Client: One residue stands out at this site: a tryptophan in a strand of the target, an NAD(P)-dependent oxidoreductase from Actinomycetes, of which this chain may be one domain.
Target sequence: MTALMTGLDVRDRLVVLVGGGDVTARRAARLRDAGAVLRIVAPRLSDTMVGLLDSLAEETDSSGRVPAVTWIPRRYRESDLDGAWLVHTATGVDLVDAEVAAAADRLRIWCVDAGHAG
The binder is a 63-residue minibinder.
Starting design: MVQIIFESDKSIVSVYIFKIGKDRYRVKVVRYNKKTGKYSLRIYKDVDLSTLIKILKETEKRA

Co-folded model of the target and the binder:
């Protein structure tokens, strides 16, 4: 459920995605369609996510200077939220998803915890 | 374009990947050495997916 996405303008804003699975890939695609800049933090990516990144490597951006998507191939750290307007977490590990949500609350970053929905 | 960042206690390596056609990529590898403060750059002008994967694996090992 992404009701926040319909009510929130994320164009050119950093959104952090914690997790590299199929749930996260679907969110990443929708967020890119809305113009968000993405930071994906996960040790590994599903084949679906790899396919998405491959298609996004073709994207022409108007500035040509800022990558639309960055992948950080490791486990989540709280500092990964620096600069984020929104964080989406779906790691399949309840403790990690809870850590992300708690950090987002302290930092006043909007959080979507999709780990339990997927 | 897509960026991948590998970080270790020695370096930060940013890999910029541009898909320039079917199974064709331009890859920029920017290494920052934390000890010396110096940057280096390597450009692969046109590589296929299998070579891109090899570049990424080697870059991760050397980061």
């Amino acid at each position: 459920m992404t009701a926040l996405m319909t009510g929130l303008d994320v164009r050119d804003r950093l959104v952090v995605l914690v997790g590299g699975g199929d749930v996260t890939a679907r969110r990443a695609a929708r967020l890119r369609d809305a113009g968000a800049v993405l930071r994906i933090v996960a040790p590994r990516l599903s084949d679906t996510m790899v396919g998405l990144l491959d298609s996004l490597a073709e994207e022409t951006d108007s500035s040509g200077r800022v990558p639309a998507v960055t992948w950080i191939p490791r486990r989540y750290r709280e500092s990964d939220l620096d600069g984020a307007w929104l964080v989406h977490t779906a790691t399949g590990v309840d403790l990690v998803d809870a850590e992300v949500a708690a950090a987002a609350d302290r930092l006043r970053i909007w959080c979507v915890d999709a780990g339990h929905a997927g | 374009m897509v960026q991948i960042i590998f970080e270790s206690d020695k370096s930060i390596v940013s890999v910029y990947i541009f898909k320039i056609g079917k199974d064709r990529y331009r890859v920029k590898v920017v290494r920052y050495n934390k000890k010396t403060g110096k940057y280096s750059l390597r450009i692969y002008k046109d590589v296929d997916l299998s070579t891109l994967i090899k570049i990424l694996k080697e870059t991760e090992k050397r980061a």
What surrounds that tryptophan?

Consultant: Trp71 lies in the target strand running from Val69 to Pro73, and the binder's first strand pairs with it. The backbones of binder Gln3 and Ile5 hydrogen-bond there, while Ile4 packs on Trp71 and Pro73. Nearby, a target helix offers greasy Leu53, Leu56 and Ala57 beside acidic Asp54 and Glu58. Basic Arg65, Arg74 and Arg77 lie in loops. Nothing here has been measured: the structures and the outcomes are all computed.

Client: Take Val2Thr/Ile12Leu. What do the old residues do?

Consultant: Val2, in strand 1, packs on target Leu53, Leu56 and Ala57. Ile12, in strand 2, has no steady contact with the target. This mutant is predicted to destabilize the complex severely, and the working design stays as it is. No reliable placement of the mutant emerges, so its new contacts are unknown. Thr2 is more polar than valine, which probably suits that greasy patch less well, but Ile12Leu may contribute.

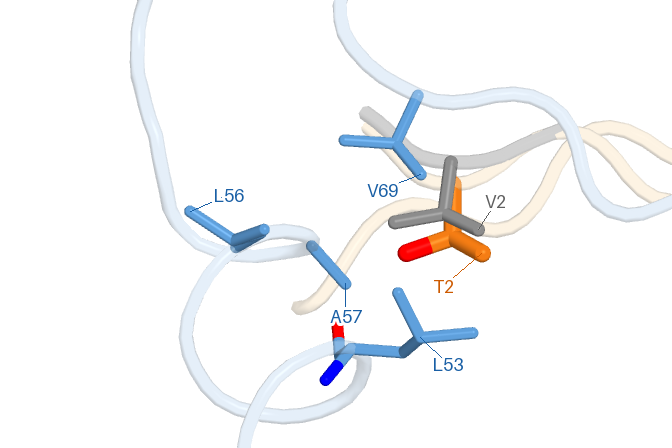
Val2Thr laid onto the earlier design's pose, with the old side chain gray, the new one orange and target Leu53, Leu56 and Ala57 in blue. Dashes in these pictures mark polar contacts in a single prediction; some don't hold up in repeat predictions, and the text doesn't count them.

Client: And Gln3Asn/Glu7Lys, also in strand 1?

Consultant: Gln3 packs on target Pro67 and Thr70 and hydrogen-bonds to Thr70, besides its backbone bonds to Val69 and Trp71. Glu7 only grazes Arg77. Predicted binding is far weaker with the pair, so neither mutation is kept. The model can't place this mutant with confidence either. One likely factor is charge, since Lys7 brings a second positive group towards Arg77; the shorter Asn3 can't be cleared.

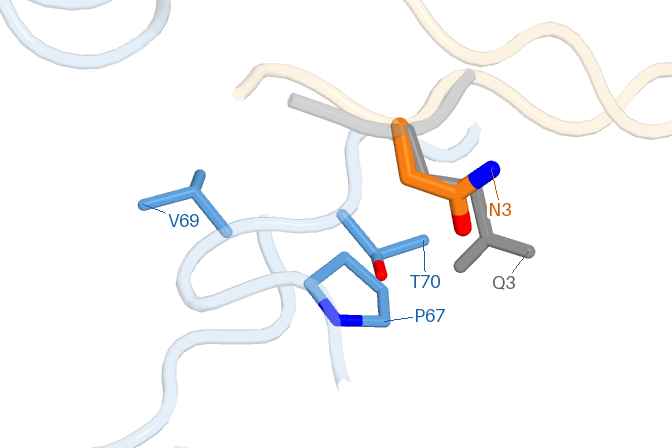
Gln3Asn laid onto the earlier design's pose, near target Pro67, Val69 and Thr70.

Client: Val2Ala/Ile5Ala/Lys19Arg changes three contact residues. What is at stake?

Consultant: Val2 holds its greasy patch on the helix, and Ile5 packs on target Thr70 while its backbone bonds to Trp71. Lys19, in strand 2, packs on Asp54, Ala57 and Glu58, forms salt bridges with both acids and bonds to Ala57 through its backbone. The trio is predicted to destabilize the complex by a wide margin, and the working design is unchanged. The mutant's pose is too uncertain to read contacts from. Arg19 keeps the positive charge, so the greasy bulk lost at positions 2 and 5 is a reasonable suspect, though not an isolated one.

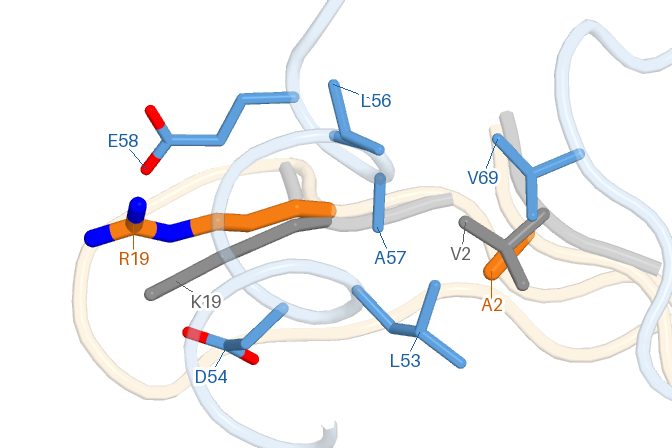
Lys19Arg and Val2Ala laid onto the earlier design's pose, near target Leu53, Asp54, Ala57 and Glu58.

Client: What about Ile4Val/Tyr44Phe?

Consultant: Ile4 packs on Trp71 and Pro73; Tyr44, in strand 4, makes no steady contact with the target. Predicted binding is essentially unchanged, so the working design stays. Val4 still packs on both target residues, and Phe44 remains out of contact. Binder Met1 loses its packing on Val66, apparently at little cost. Valine is only slightly smaller than isoleucine and just as greasy, which probably explains the tolerance.

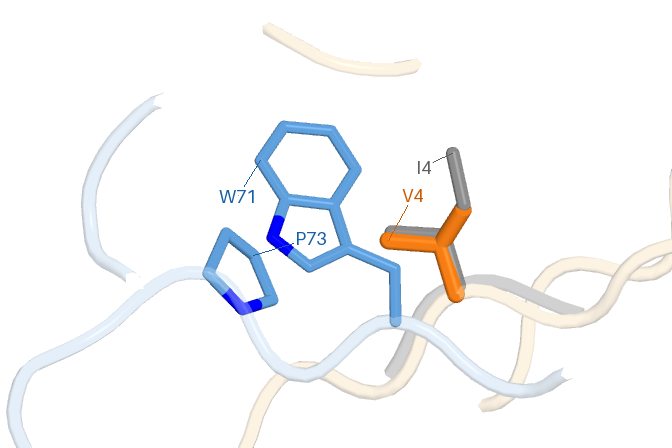
Ile4Val beside target Trp71 and Pro73.

Client: Glu7Lys/Tyr25Glu puts a new charge at each of two positions. What do they touch beforehand?

Consultant: Glu7 brushes Arg77, and Tyr25, in strand 3, hydrogen-bonds to target Asp54. The mutant's predicted binding is much weaker, and both mutations are dropped. No trustworthy pose shows where the new side chains go. Each probably faces like charge, Lys7 near an arginine and Glu25 near an aspartate, but the two effects can't be separated.

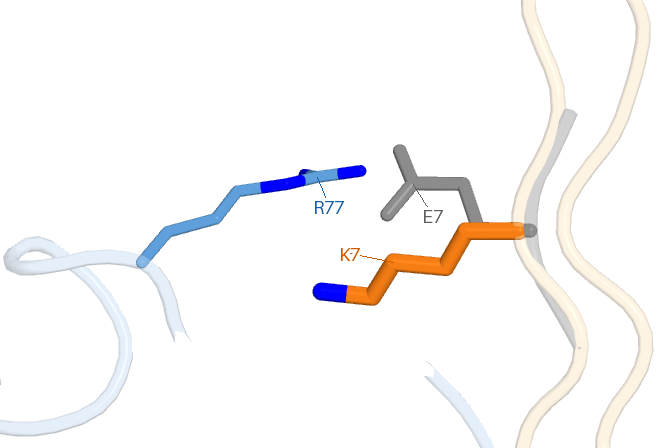
Glu7Lys laid onto the earlier design's pose, near target Arg77.

Client: Does Gln3Arg/Lys19Tyr fare any differently?

Consultant: The old Gln3 contacts Pro67 and Thr70, and the old Lys19 bridges Asp54 and Glu58. Together the replacements are predicted to destabilize the complex strongly, so the working design carries on without them. Their contacts can't be read, for want of a dependable pose. Tyr19 has no positive charge to offer the two acids, a plausible cause; the part played by Arg3 is open.

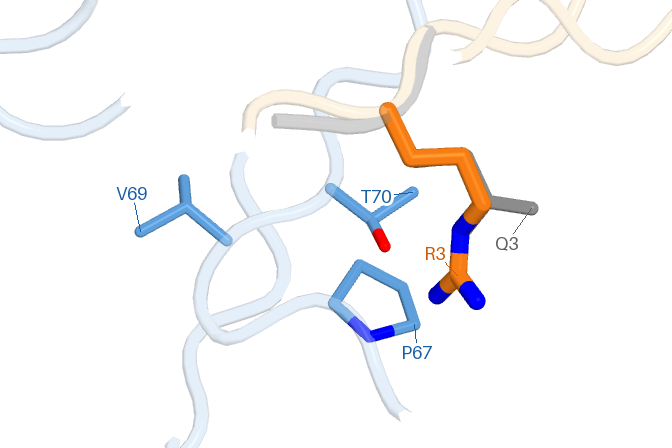
Gln3Arg laid onto the earlier design's pose, near target Pro67, Val69 and Thr70.

Client: Consider Met1Gln/Phe6His/Lys19Ile.

Consultant: Met1, in the loop before strand 1, packs on target Arg65, Val66 and Pro67, with a backbone bond to Glu59. Phe6 packs on Pro73, and Lys19 serves the acidic pair. Again the predicted loss of binding is large, and nothing is carried forward. The mutant has no well-defined pose. Ile19 is greasy but uncharged, so it probably leaves Asp54 and Glu58 unanswered; the other two mutations may also cost something.

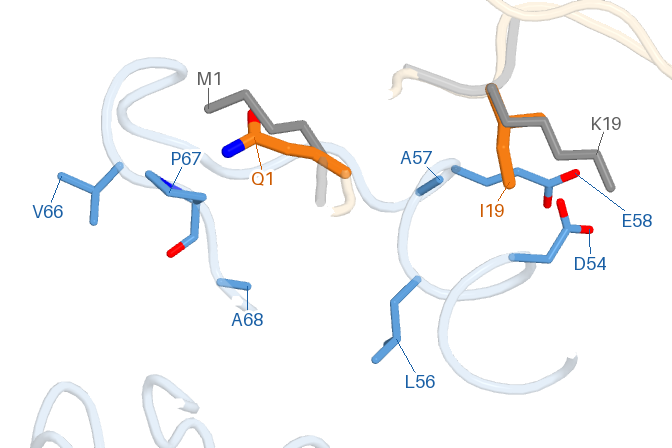
Met1Gln and Lys19Ile laid onto the earlier design's pose, near target Asp54, Glu58, Val66 and Pro67.

Client: Ile4Val comes back, now as Ile4Val/Ile17Leu. What does Ile17 do?

Consultant: Ile17, in strand 2, only skims target Ala57, while Ile4 packs on Trp71 and Pro73. Predicted binding is weaker, though not drastically, and the working design is retained. Val4 keeps both contacts, Leu17 still skims Ala57, and Met1 again loses Val66. The contacts don't explain the drop: the same Met1 loss accompanies Ile4Val/Tyr44Phe, which is neutral. That makes Ile17Leu the likelier culprit.

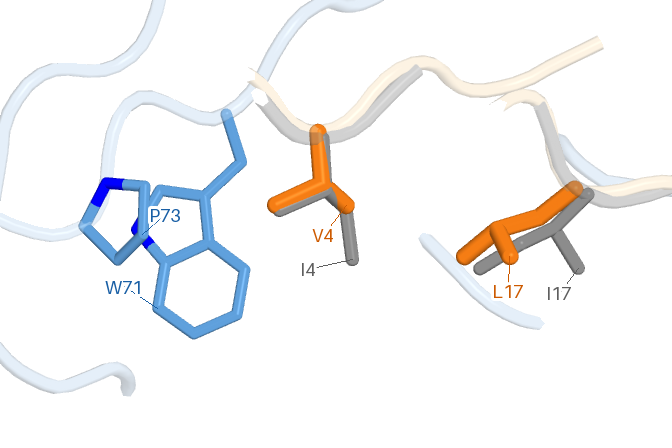
Ile4Val and Ile17Leu, with target Trp71 and Pro73.

Client: And Gln3Asn/Lys19Asp?

Consultant: Gln3 hydrogen-bonds to Thr70, and Lys19 forms salt bridges with Asp54 and Glu58. The pair is predicted to destabilize the complex heavily, leaving the working design in place. The mutant can't be positioned confidently. Asp19 would set a negative charge near two others, and that repulsion is a sensible inference, with Asn3 as a possible accomplice.

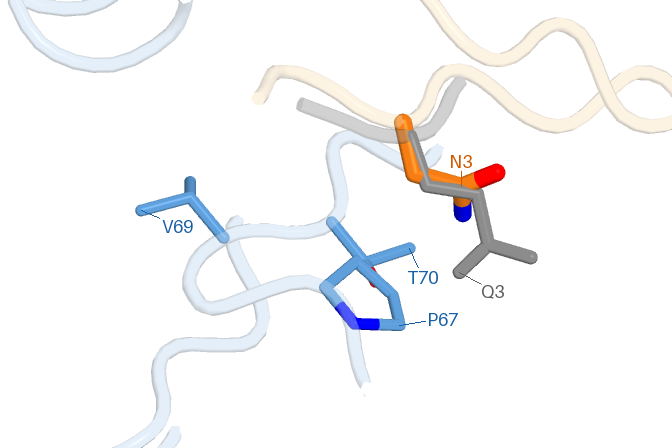
Gln3Asn laid onto the earlier design's pose, near target Pro67, Val69 and Thr70.

Client: Gln3Glu/Asp23Asn/Lys28Glu mixes one contact residue with two others, doesn't it?

Consultant: Yes. Gln3 touches Pro67 and Thr70, whereas Asp23, in a loop, and Lys28, in strand 3, have no steady contact with the target. Predicted binding falls sharply, and all three mutations are set aside. Without a firm pose the contacts can't explain why. Glu3 changes the one side chain known to touch the target, which makes it a suspect and no more.

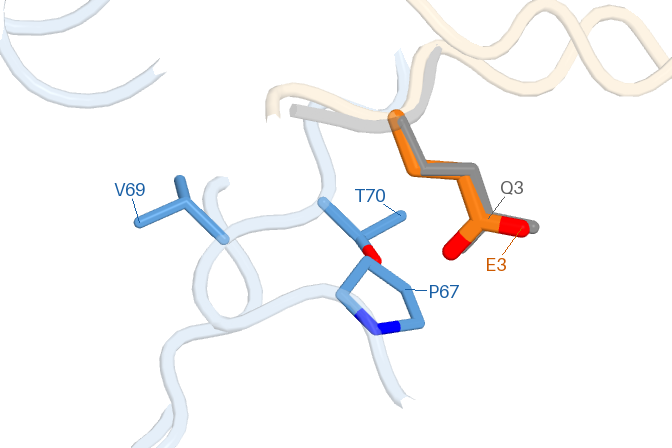
Gln3Glu laid onto the earlier design's pose, near target Pro67, Val69 and Thr70.

Client: What does Ile17Leu/Lys19Leu do?

Consultant: Ile17 skims Ala57, and Lys19 packs on Asp54, Ala57 and Glu58 and bridges the acids. The mutant is predicted to destabilize the complex greatly, so the working design is kept. Its pose is unreliable. Ile17Leu also appears beside Ile4Val, where the loss is smaller, so Lys19Leu probably carries much of the damage here: leucine has no charge for the acids.

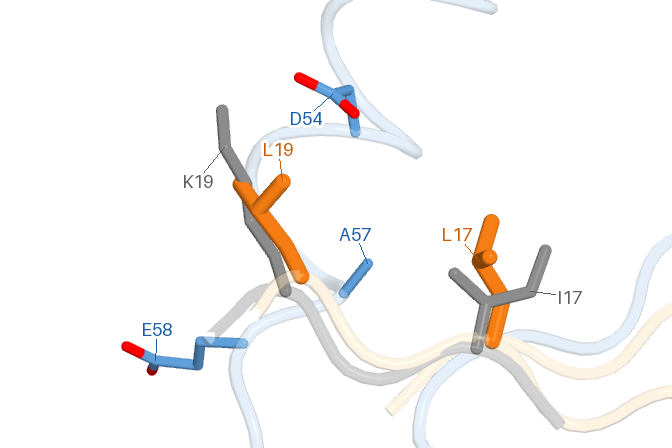
Lys19Leu and Ile17Leu, near target Asp54, Ala57 and Glu58.

Client: Next, Met1Pro/Gly21Ala/Lys28Glu. What is there to change?

Consultant: Met1 packs on Arg65, Val66 and Pro67 and has its backbone bond to Glu59. Gly21, in strand 2, and Lys28 lack steady contacts. Predicted binding is stronger, and all three mutations enter the working design. Pro1 packs on Pro67 alone, Ala21 stays out of contact, Glu28 forms a salt bridge with target Arg65, and unchanged Glu7 gains one with Arg74. Opposite charges at Arg65 probably help, but the trio isn't separated, and Lys28Glu also features in a mutant that fails badly.

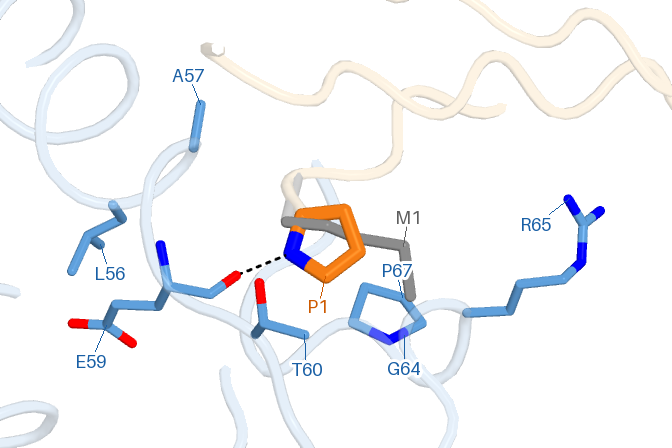
Met1Pro, near target Glu59, Arg65 and Pro67.

Client: On that new background, what about Phe6Ile/Tyr25Leu?

Consultant: Phe6 packs on Pro73, and Tyr25 hydrogen-bonds to Asp54. The swap is predicted to destabilize the complex severely, and it is rejected. Ile6 hardly meets Pro73, Leu25 has no steady contact, and Glu7 loses its bridge to Arg74. Both aromatic rings go, along with the tyrosine hydroxyl that can hydrogen-bond, a likely but shared cause.

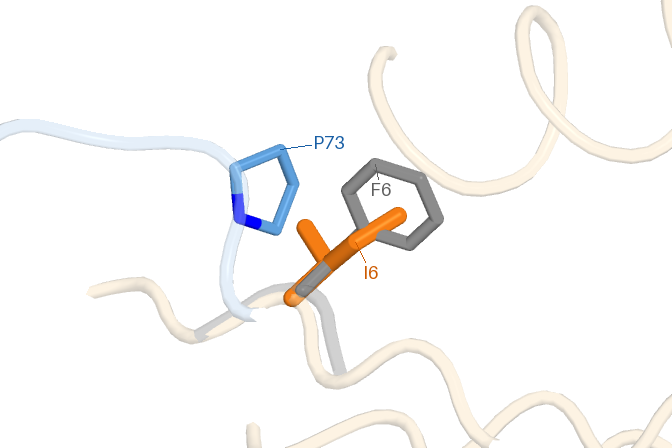
Phe6Ile beside target Pro73.

Client: Pro1Val/Gln3Tyr/Lys19Gln spans three contact positions. How does it do?

Consultant: Pro1 packs on Pro67, Gln3 on Pro67 and Thr70, and Lys19 on Asp54, Ala57 and Glu58, with a salt bridge to Asp54. Predicted binding is far weaker, and the working design doesn't change. No pose is secure enough to list new contacts. Gln19 is polar but neutral, so the missing charge is one probable reason; bulky Tyr3 is another candidate.

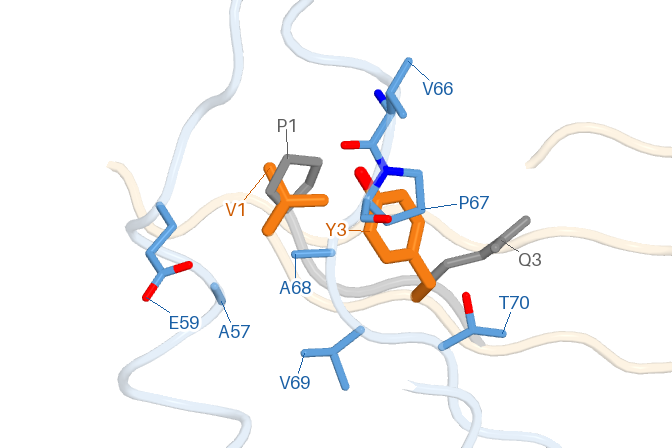
Gln3Tyr and Pro1Val laid onto the earlier design's pose, near target Val66, Pro67 and Thr70.

Client: Pro1Met/Gln3Arg/Arg42Lys restores the original Met1. Does that matter?

Consultant: Pro1 rests on Pro67, Gln3 has its usual contacts, and Arg42, in strand 4, touches nothing steadily. Predicted binding is about level, so the working design keeps Pro1, Gln3 and Arg42. Met1 gains backbone bonds to Leu56, Ala57 and Glu59 and packs on Arg65 and Pro67. Arg3 preserves every contact of Gln3, probably because it is also long and polar. Against that, Glu7 loses its bridges to Arg74 and Arg77, and binder Tyr16 its packing on Pro67.

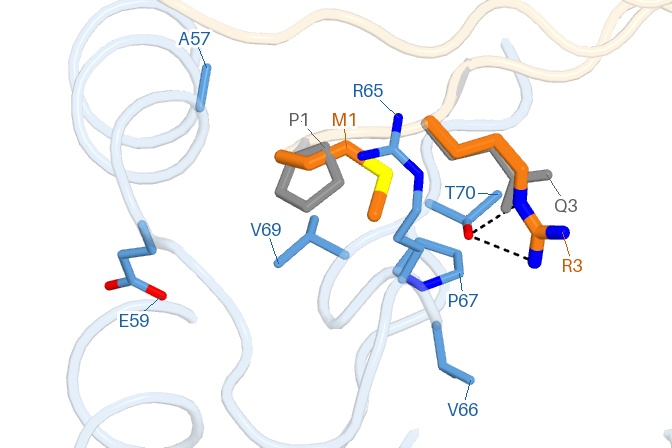
Pro1Met and Gln3Arg, near target Glu59, Arg65, Pro67 and Thr70.

Client: How about Lys19Met/Tyr25Leu?

Consultant: Both old side chains serve Asp54, Lys19 by a salt bridge and Tyr25 by a hydrogen bond. Their joint replacement is predicted to destabilize the complex markedly, so both originals remain. The mutant's pose is not dependable. Neither methionine nor leucine can answer an acid with charge or a hydroxyl, which fits the loss without dividing it.

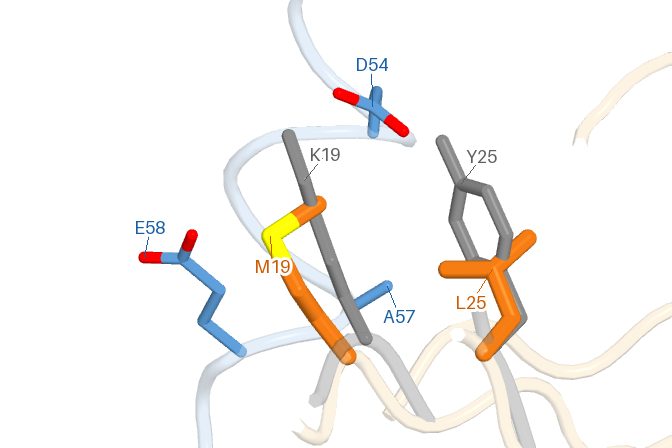
Lys19Met and Tyr25Leu laid onto the earlier design's pose, near target Asp54, Ala57 and Glu58.

Client: And Ile5Met/Phe18Met/Glu28Gln?

Consultant: Ile5 packs on Thr70, Phe18 in strand 2 skims Ala57, and Glu28 bridges Arg65. Predicted binding drops steeply, and the working design stands. No clear pose survives to show the new contacts. Gln28 gives up the charge that pairs with Arg65, a probable contributor alongside two altered greasy side chains.

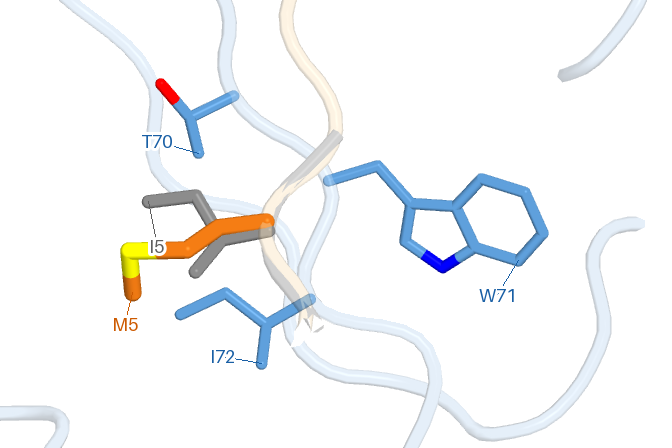
Ile5Met laid onto the earlier design's pose, near target Thr70, Trp71 and Ile72.

Client: Would Ile4Trp/Phe18Ser/Val30Glu suit the tryptophan?

Consultant: Ile4 packs on Trp71 and Pro73, Phe18 skims Ala57, and Val30, in strand 3, barely reaches Arg65. The mutant is predicted to destabilize the complex strongly and is discarded. Its placement is uncertain. Trp4 is much larger than isoleucine and may not fit, though Ser18 and Glu30 could share the blame.

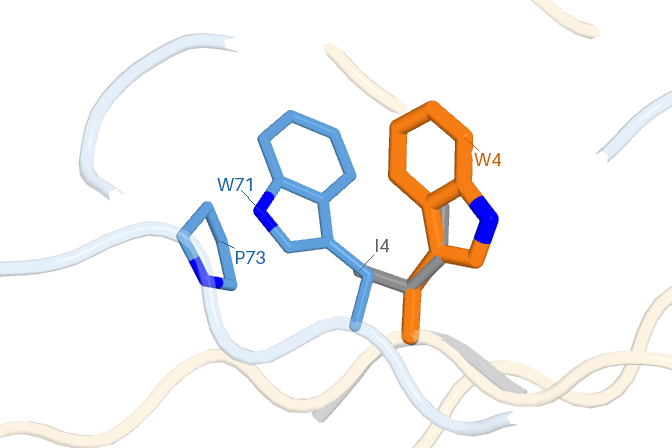
Ile4Trp near target Trp71 and Pro73.

Client: Then Tyr39Glu/Leu41Glu, both in strand 4. What do they touch?

Consultant: Neither Tyr39 nor Leu41 has a steady contact with the target. Predicted binding is stronger, and both mutations join the working design. Glu41 forms a salt bridge with Arg65, Glu28 now also packs on that arginine, and Pro1 adds Val66. Glu39 still touches nothing, and Glu7 loses its bridges to Arg74 and Arg77. Opposite charge at Arg65 is the likely benefit, though the pair isn't separated.

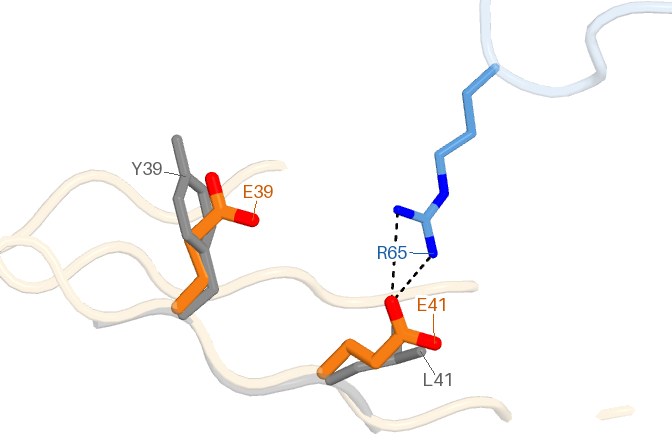
Leu41Glu and Tyr39Glu, near target Arg65.

Client: So which design finishes as the overall best?

Consultant: This last working design, with Met1Pro, Gly21Ala, Lys28Glu, Tyr39Glu and Leu41Glu; its predicted binding is stronger than the start's.
Final design: PVQIIFESDKSIVSVYIFKIAKDRYRVEVVRYNKKTGKESERIYKDVDLSTLIKILKETEKRA

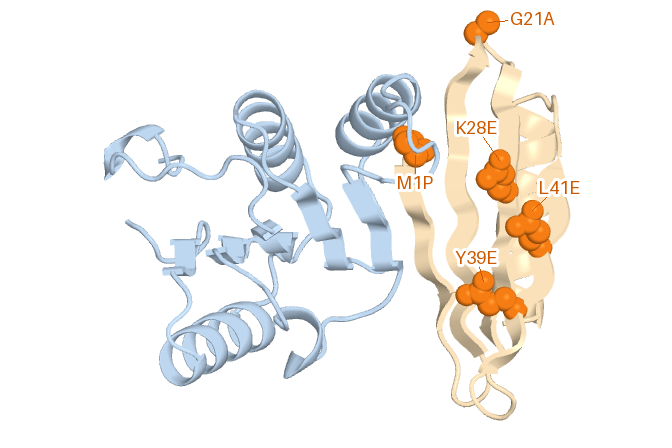
The whole final complex, target pale blue and binder pale orange, with the side chains that differ from the start as orange spheres.

Client: What does this target want from a binder?

Consultant: The predictions favor a first strand that pairs with target residues 69 to 73 and keeps compact, greasy side chains at positions 2, 4 and 5. Valine can replace Ile4 at little cost in one pairing, while the mutants carrying threonine or alanine at 2, tryptophan at 4, or alanine or methionine at 5 all do badly. Position 3 seems to want a long, polar side chain: glutamine works and arginine can, but asparagine, glutamate and tyrosine appear only in failing combinations. An aromatic ring at position 6 looks right for Pro73, since the mutants with isoleucine or histidine there fail.

Lysine at 19 is the clearest preference. It answers Asp54 and Glu58, and every mutant that replaces it loses heavily, even the one with arginine, although other mutations always come along. Tyr25, which bonds to Asp54, is also best kept.

Around Arg65, acids at 28 and 41 accompany both gains. An acid nearby is no guarantee, as the failed mutants with Lys28Glu and Val30Glu show. Position 1 is forgiving, with proline and methionine both workable in company. Lysine at 7, close to Arg77, is better avoided, yet Glu7's own salt bridges seem dispensable, since the final design does without them. Most of these lessons rest on mutations made together, so they are leanings to test one at a time.